The surface this binder covers on its target, a cyclase, is a patch of strands and loops rich in aromatic and aliphatic side chains, with a helix along one side and several arginines around the rim. The binder is a 72-residue minibinder with three helices. All structures here come from modelling, and each effect on binding is a prediction drawn from them, not a measurement.

Target sequence: MSKPHEPDNIEPPDTDLDLDTNADTDLGTEPIDAVGRLRVLIAGIPGARIVEGIVDAPFADVWAVMGDLEHGFGRFQPDMRHVRVLRRDGDRIEAHARSRYGMRARFDGVLRPGWCWLQSRFVIIGMAAVPEHGRTRVALTGGVRVPGRAAIVPVGATRELRRGLVRLGQAVEEG

Starting binder: QEEMVSFKELEEIMKSLAKDAKAGGDDPKSVDDKFAKMMKIAKEKSDDPDKITASTFFQIAMNFAMSLGFDQ

Modelled complex:
């Protein structure tokens, strides 16, 4: 029983140990784009939801709406009004929002071209966008961690995110 | 066709969030005020005394959850 029939098991050339030391090591492939990264992140968060879609506009136009937390975000997430960025340090942000119902919220996160991740104690909000052949592939996500329950009504959560995608497309068309 | 959700279920979820927020150090009176405000809004948005739309349910629960931990 020799090990000549382990041609696939240990190949110092391609593979093993250097890849094990890197979070991307297991991939060994092309870099995952921002939408793919968001999908993986959400898959690891119980109760979180993700929707994906194509906006028929160039990345710069789409991200000009998505990434403008103070003037663009509320055009497709209208429950979050009066967003004010309190602090920005490189990609890291702190922001305050007042909902259309007068509830105040503070969240922390990251904002950079094509990527936004915001959170509070119980809520996550994520956004990603990548250019795709003159159009833009986007993802919207969110979730509430509710102790002792499987999820906030799954249909309503996904449906509300899909309505956000529709509103985003409309906002981009309006310029 | 919009799916309907009971106010009882909304209340249960919000009570769970409120309990965790208070245990985490939020001021109980502030949490209770936010809870009452969001329940009042939910009732104002519904034509049915016992139910709300799933979309309204999600919006109310999200807004409540987002506001917890902000003041203190």
């Amino acid at each position: 029983m020799s090990k000549p029939h382990e041609p696939d098991n240990i190949e110092p050339p391609d593979t093993d140990l250097d890849l094990d030391t890197n979070a991307d090591t297991d991939l060994g492939t092309e870099p995952i784009d921002a939408v793919g990264r968001l999908r993986v992140l959400i898959a690891g968060i119980p109760g979180a939801r993700i929707v994906e879609g194509i906006v028929d506009a160039p990345f710069a136009d789409v991200w000009a709406v998505m990434g403008d937390l103070e003037h663009g975000f509320g055009r497709f997430q209208p429950d979050m009004r009066h967003v004010r960025v309190l602090r920005r340090d490189g990609d890291r942000i702190e922001a305050h929002a007042r909902s259309r119902y007068g509830m105040r919220a503070r969240f922390d996160g990251v904002l950079r071209p094509g990527w936004c991740w915001l959170q509070s104690r119980f809520v996550i909000i994520g956004m990603a966008a990548v250019p795709e052949h003159g159009r833009t592939r986007v993802a919207l996500t969110g979730g509430v961690r509710v102790p002792g329950r499987a999820a906030i009504v799954p249909v309503g959560a996904t449906r509300e995110l899909r309505r956000g995608l529709v509103r985003l497309g409309q906002a981009v068309e309006e310029g | 066709q919009e799916e309907m959700v009971s106010f009882k279920e909304l209340e249960e979820i919000m009570k769970s969030l409120a309990k965790d927020a208070k245990a985490g150090g939020d001021d109980p009176k502030s949490v209770d005020d936010k809870f009452a405000k969001m329940m009042k809004i939910a009732k104002e948005k519904s034509d049915d005394p016992d139910k709300i739309t799933a979309s309204t349910f999600f919006q109310i629960a999200m807004n409540f959850a987002m506001s917890l931990g902000f003041d203190q």

Each mutant is built on and compared with the working design, meaning the best so far, which at first is the starting binder.

D20E + A21L + F58D ranks far worse. Beforehand, binder D20 and A21 rest against target F122, with D20 also reaching P147, while binder F58 lies on A157 and E160 of the target helix. The mutant cannot be placed reliably on the target. Replacing a ring with a carboxylate beside E160 looks costly, but the other two substitutions may share the blame.

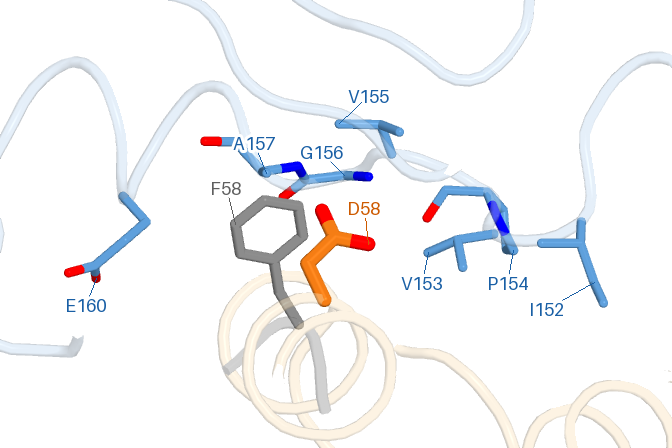
Binder F58D, with the old side chain in gray, the new one in orange, and target residues including A157 and E160 in blue. Each close-up shows one of several predicted models, with close polar atoms joined by dashes; only those that persist from model to model count as bonds in the text.

F58P on its own also ranks far worse, with no dependable binding geometry. Proline removes the ring that covers target A157 and E160, and it lacks the backbone NH needed for regular hydrogen bonding in binder helix 3. Either loss could explain the drop.

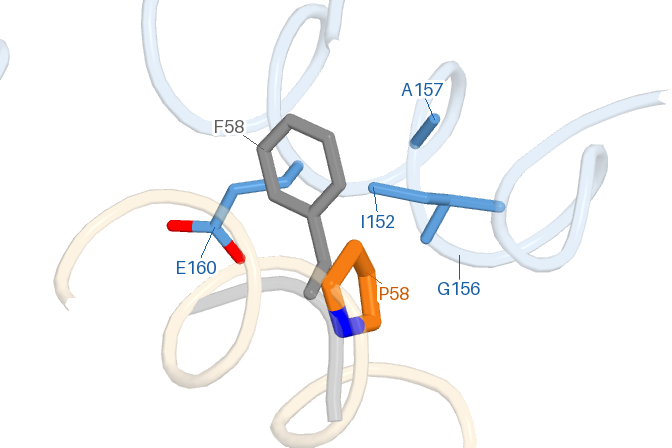
Binder F58P beside target G156, A157 and E160.

With M62Y + S67L + D71W, the design ranks far worse. Binder M62 originally sits against target V123 and V144, S67 meets target M103, and D71 forms a salt bridge with target R104. All three grow bulkier and the last loses its charge, but the mutant's placement is too uncertain to show which change matters.

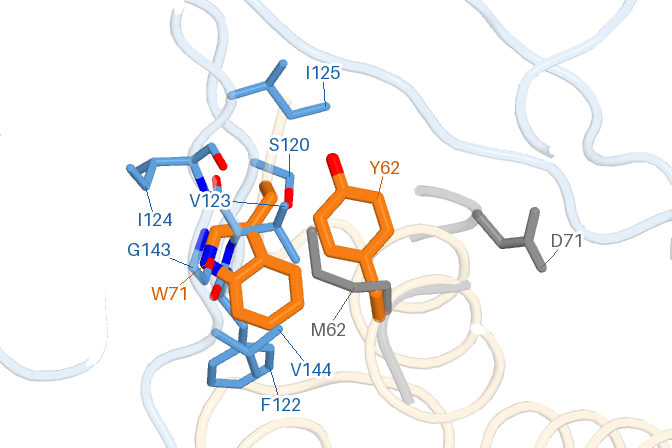
Binder M62Y and D71W, with target F122, V123 and V144.

F57E + F58Y + S67Y ranks worse. Binder F57 only grazes target I152 and V153, whereas E57 contacts P154 and hydrogen bonds to the V155 backbone. Binder Y58 keeps target A157 and E160 and adds P154 and G156, and Y67 stays on target M103. Elsewhere, binder I13 gains target P154, but D20, K34 and K37 lose their respective links to target F122, M103 and the Y101 backbone. Those losses may outweigh the local gains.

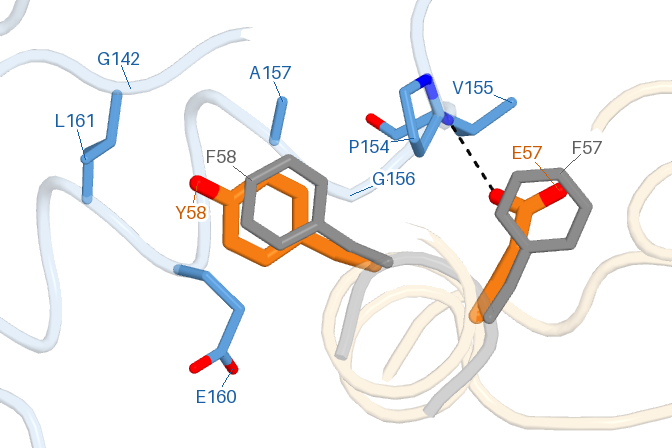
Binder F58Y and F57E near target P154, V155, A157 and E160.

L68Q ranks far worse. Binder L68, in the loop after helix 3, leans on target F122, and with glutamine there no convincing complex emerges. The side chains are similar in size, so the likely problem is a polar amide where a hydrocarbon met the ring.

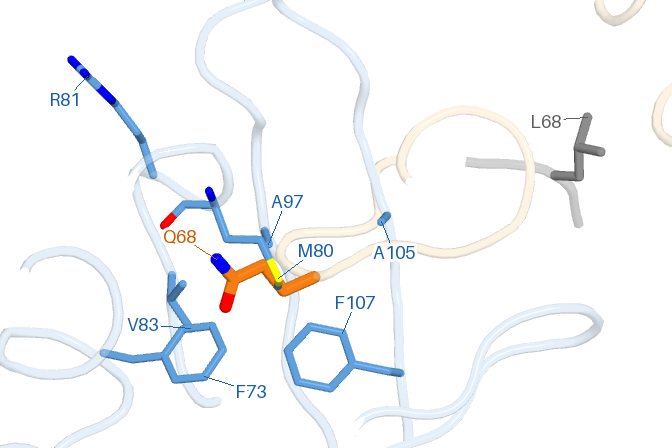
Binder L68Q, with target M80, A105 and F107.

N63T leaves the ranking about the same. Binder N63 hydrogen bonds to target S99 and touches Y101. Threonine gives up the hydrogen bond but fits against S99, Y101 and M103, and binder I60 picks up Y101 too. It looks like an even trade, and the working design keeps N63.

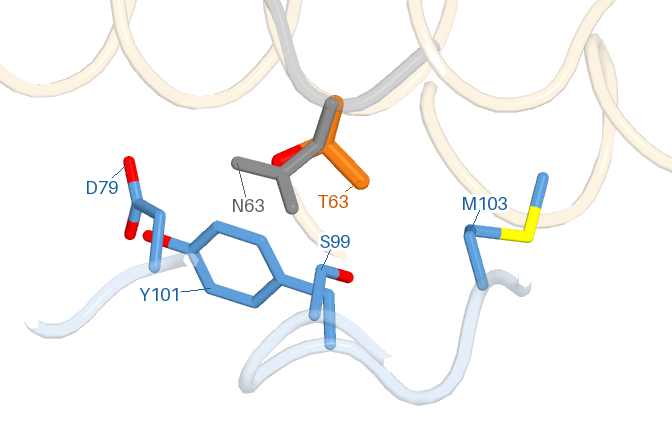
Binder N63T among target D79, S99, Y101 and M103.

I13Y ranks far worse. The isoleucine, on binder helix 1, nestles against target V146 and I152. A longer, rigid ring tipped with a hydroxyl may not fit that aliphatic spot, though there is no trustworthy mutant complex in which to check.

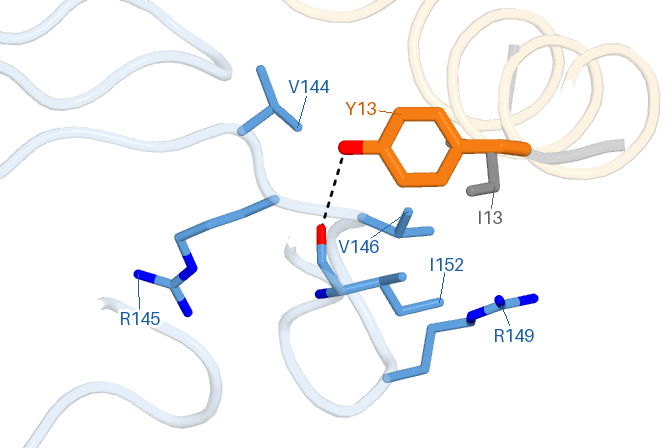
Binder I13Y near target V146, R149 and I152.

K45E + F58Y + I60L ranks better and becomes the working design. Binder K45 starts near the like charge of target R100, while E45 just brushes Y101. Binder Y58 holds target A157 and E160 and extends to G156, where the absence of a side chain lets a ring approach the backbone. Binder L60 reaches target Y101, where I60 had no consistent partner, and binder E2 now meets target R159. This mutant alone cannot apportion the gain.

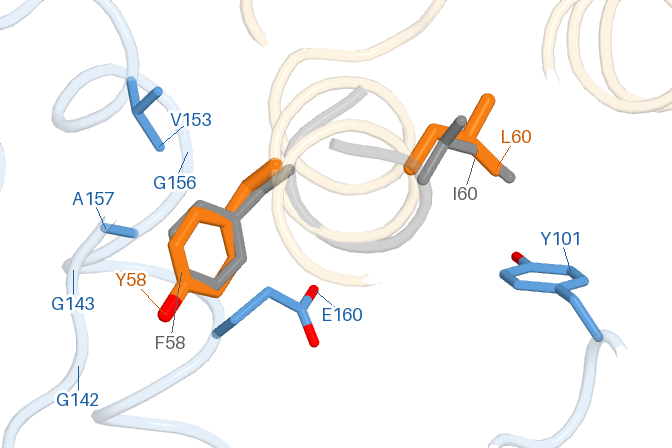
Binder F58Y and I60L, with target Y101, G156, A157 and E160.

S16Y + D20I + M62W ranks far worse than that new working design. The substitutions disturb a hydrogen bond from binder S16 to the target P147 backbone, the fit of D20 against target F122 and P147, and that of M62 against target V123, G143 and V144. Tryptophan may be too bulky for its site, but without a reliable complex that remains a guess.

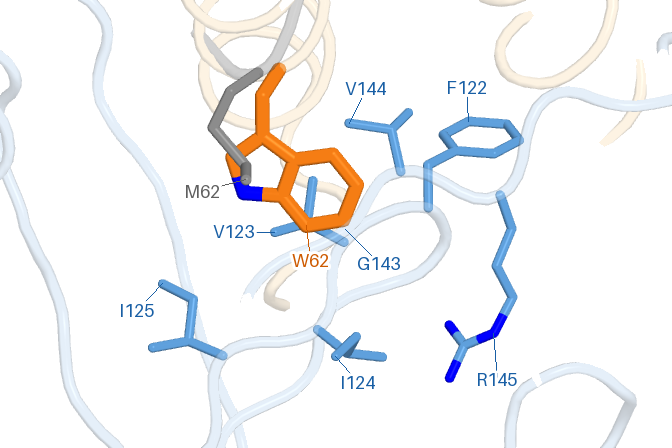
Binder M62W beside target V123, G143 and V144.

For E9L + G24W + S55D, the ranking is again far worse and the binding geometry is unresolved. Binder E9 has no lasting target contact and G24 only skims target R121, whereas S55 hydrogen bonds to target E160 and R163. Repulsion between the new aspartate and E160 is a reasonable suspect, although it is not tested alone.

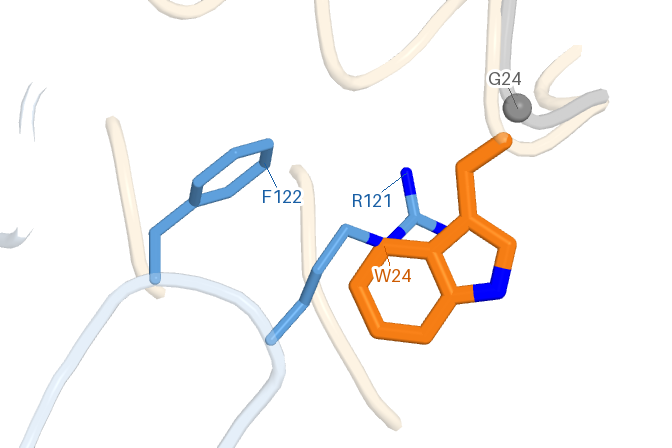
Binder G24W near target R121 and F122.

E45Y + Q59H + M62Y ranks about level with the working design and is not carried forward. Binder position 45 stays in marginal contact with target Y101. Binder H59 preserves the glutamine's hydrogen bonds to target R100 and E160 and adds one to D79, while Y62 keeps target V123 and V144 and exchanges G143 for D79. Binder M66 gains target S99, but A54 and S55 lose some packing. Tyrosine can evidently be accommodated at 62, at least in this company.

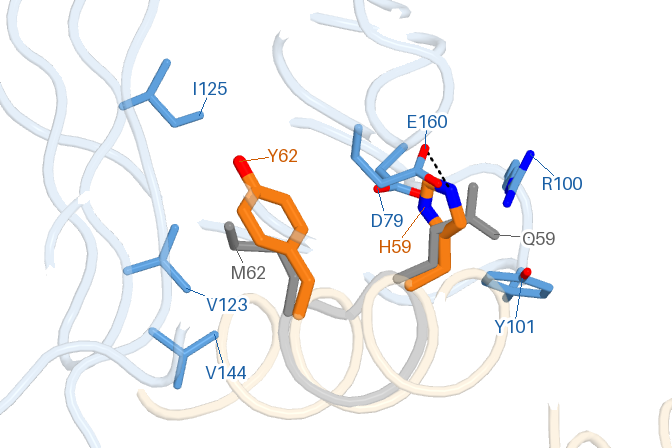
Binder Q59H and M62Y, with target D79, R100, V123, V144 and E160.

L17Y + A65Y + M66L ranks far worse and yields no credible complex. In the working design, binder L17 contacts target F122, V144, V146 and P147, A65 sits against V144, and M66 reaches target M80, A105 and F107. Two new tyrosines could crowd V144, and branched leucine may lack the reach of methionine.

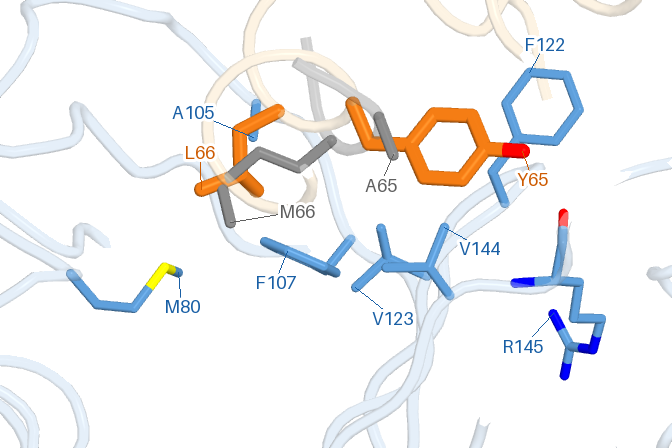
Binder M66L and A65Y, with target M80, A105, F107 and V144.

E45K ranks better, so the working design takes back its starting lysine. Where glutamate hardly reaches target Y101, lysine lies against it, plausibly using its long run of methylenes to cover the ring. The like charge of target R100, close by in the starting complex, is apparently no reason to avoid lysine. The earlier gain therefore seems to come from F58Y, I60L or both.

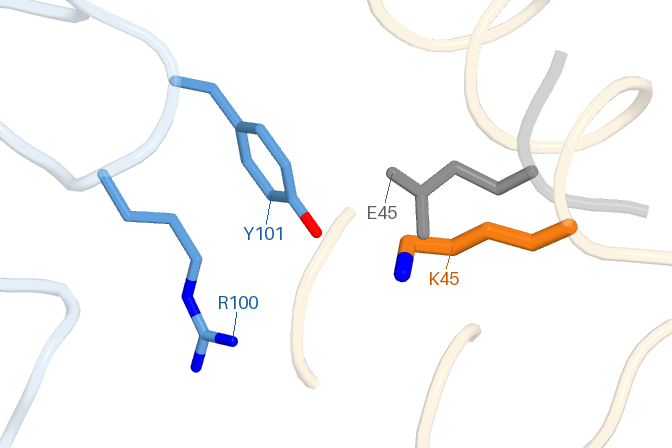
Binder E45K beside target R100 and Y101.

Taken alone, L17Y ranks far worse. Leucine touches target F122, V144 and P147, while tyrosine keeps only V144 and adds V146. The damage spreads: binder I13 loses target V146, D20 loses target P147, and S55 loses its hydrogen bond to target R163. This suggests that the larger ring changes how the whole binder sits.

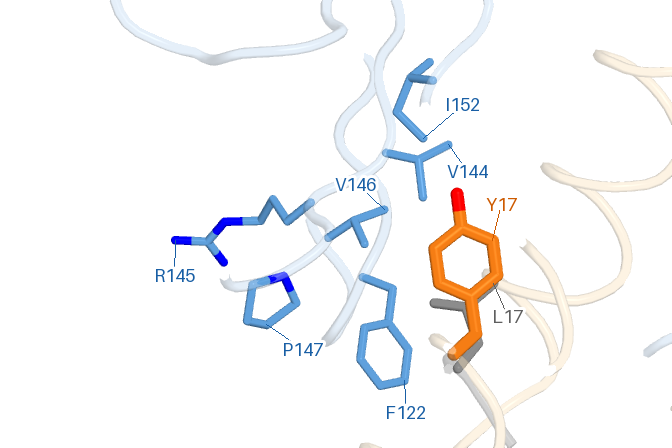
Binder L17Y among target F122, V144, V146 and P147.

D20E + A21G + K37F makes little difference to the ranking and is not kept. Binder E20 retains the backbone hydrogen bond to target R121 and the contacts with F122 and P147, but not the salt bridge to R121. Binder G21 has only a faint hold on F122, and F37 stays on target M103 without the lysine's hydrogen bond to the Y101 backbone. Binder I13 and M38 lose packing as well. The contacts do not explain why these losses cost so little.

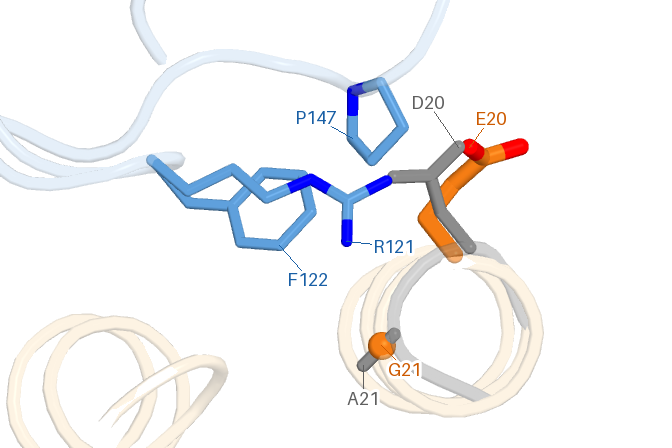
Binder D20E and A21G near target R121, F122 and P147.

S16G + F57L + A61G ranks worse. Binder F57 covers target V153 and V155, whereas L57 finds no stable partner. Binder S16 and A61 touch the target only lightly, and the glycines offer little or nothing. Binder E2 also loses its salt bridge to target R159 and L17 loses target P147, although D26 gains a bridge to target R121. The missing ring and helices loosened by glycine are both plausible causes.

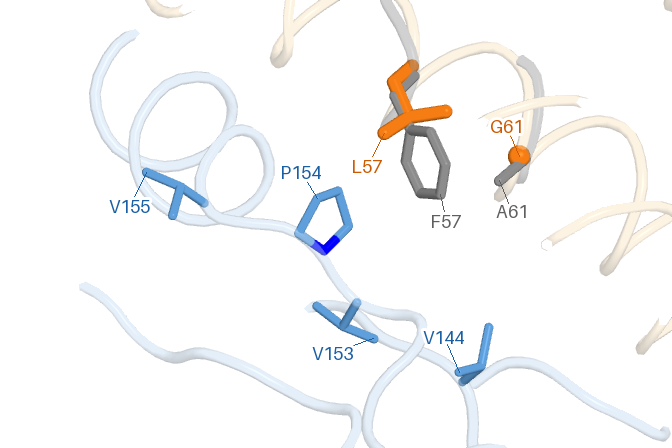
Binder F57L and A61G, with target V144, V153 and V155.

The best design overall is the one left by E45K. It differs from the start only by F58Y + I60L, ranks far better than the start, and has a confidently predicted interface.

Final binder: QEEMVSFKELEEIMKSLAKDAKAGGDDPKSVDDKFAKMMKIAKEKSDDPDKITASTFYQLAMNFAMSLGFDQ

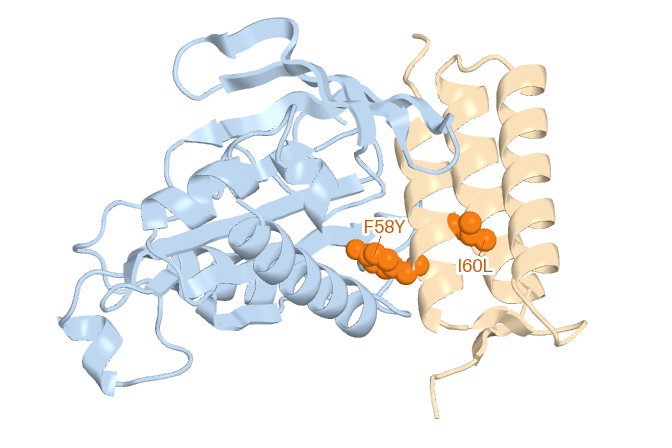
The whole final complex, with the target in pale blue, the binder in pale orange, and binder Y58 and L60 as orange spheres.

Against this target, the predictions favor compact hydrophobic side chains around target F122, V144 and V146. That means isoleucine at binder 13 and leucine at 17 and 68, since tyrosine at either of the first two, or glutamine at the third, is enough for a large drop. Along the target helix and the loop before it, they favor aromatic rings at binder 57 and 58, with S55 hydrogen bonding to target E160 and R163, though the evidence for 55 and 57 comes only from combined substitutions. Target Y101 is best covered by binder L60 and K45, alongside M38 and I41. Y58 and L60 are supported as a pair, and lysine beats glutamate at 45 on its own.

In the best model, binder M62, A65, M66 and F70 cover the target strands with nonpolar side chains. There is some freedom at binder 63, and in particular combinations at 20, 21, 37, 59 and 62. The predictions argue against proline at 58 and, less directly, against aspartate facing target E160, glycines at binder 16 and 61, and bulky additions such as binder W62 or Y65 next to target V144.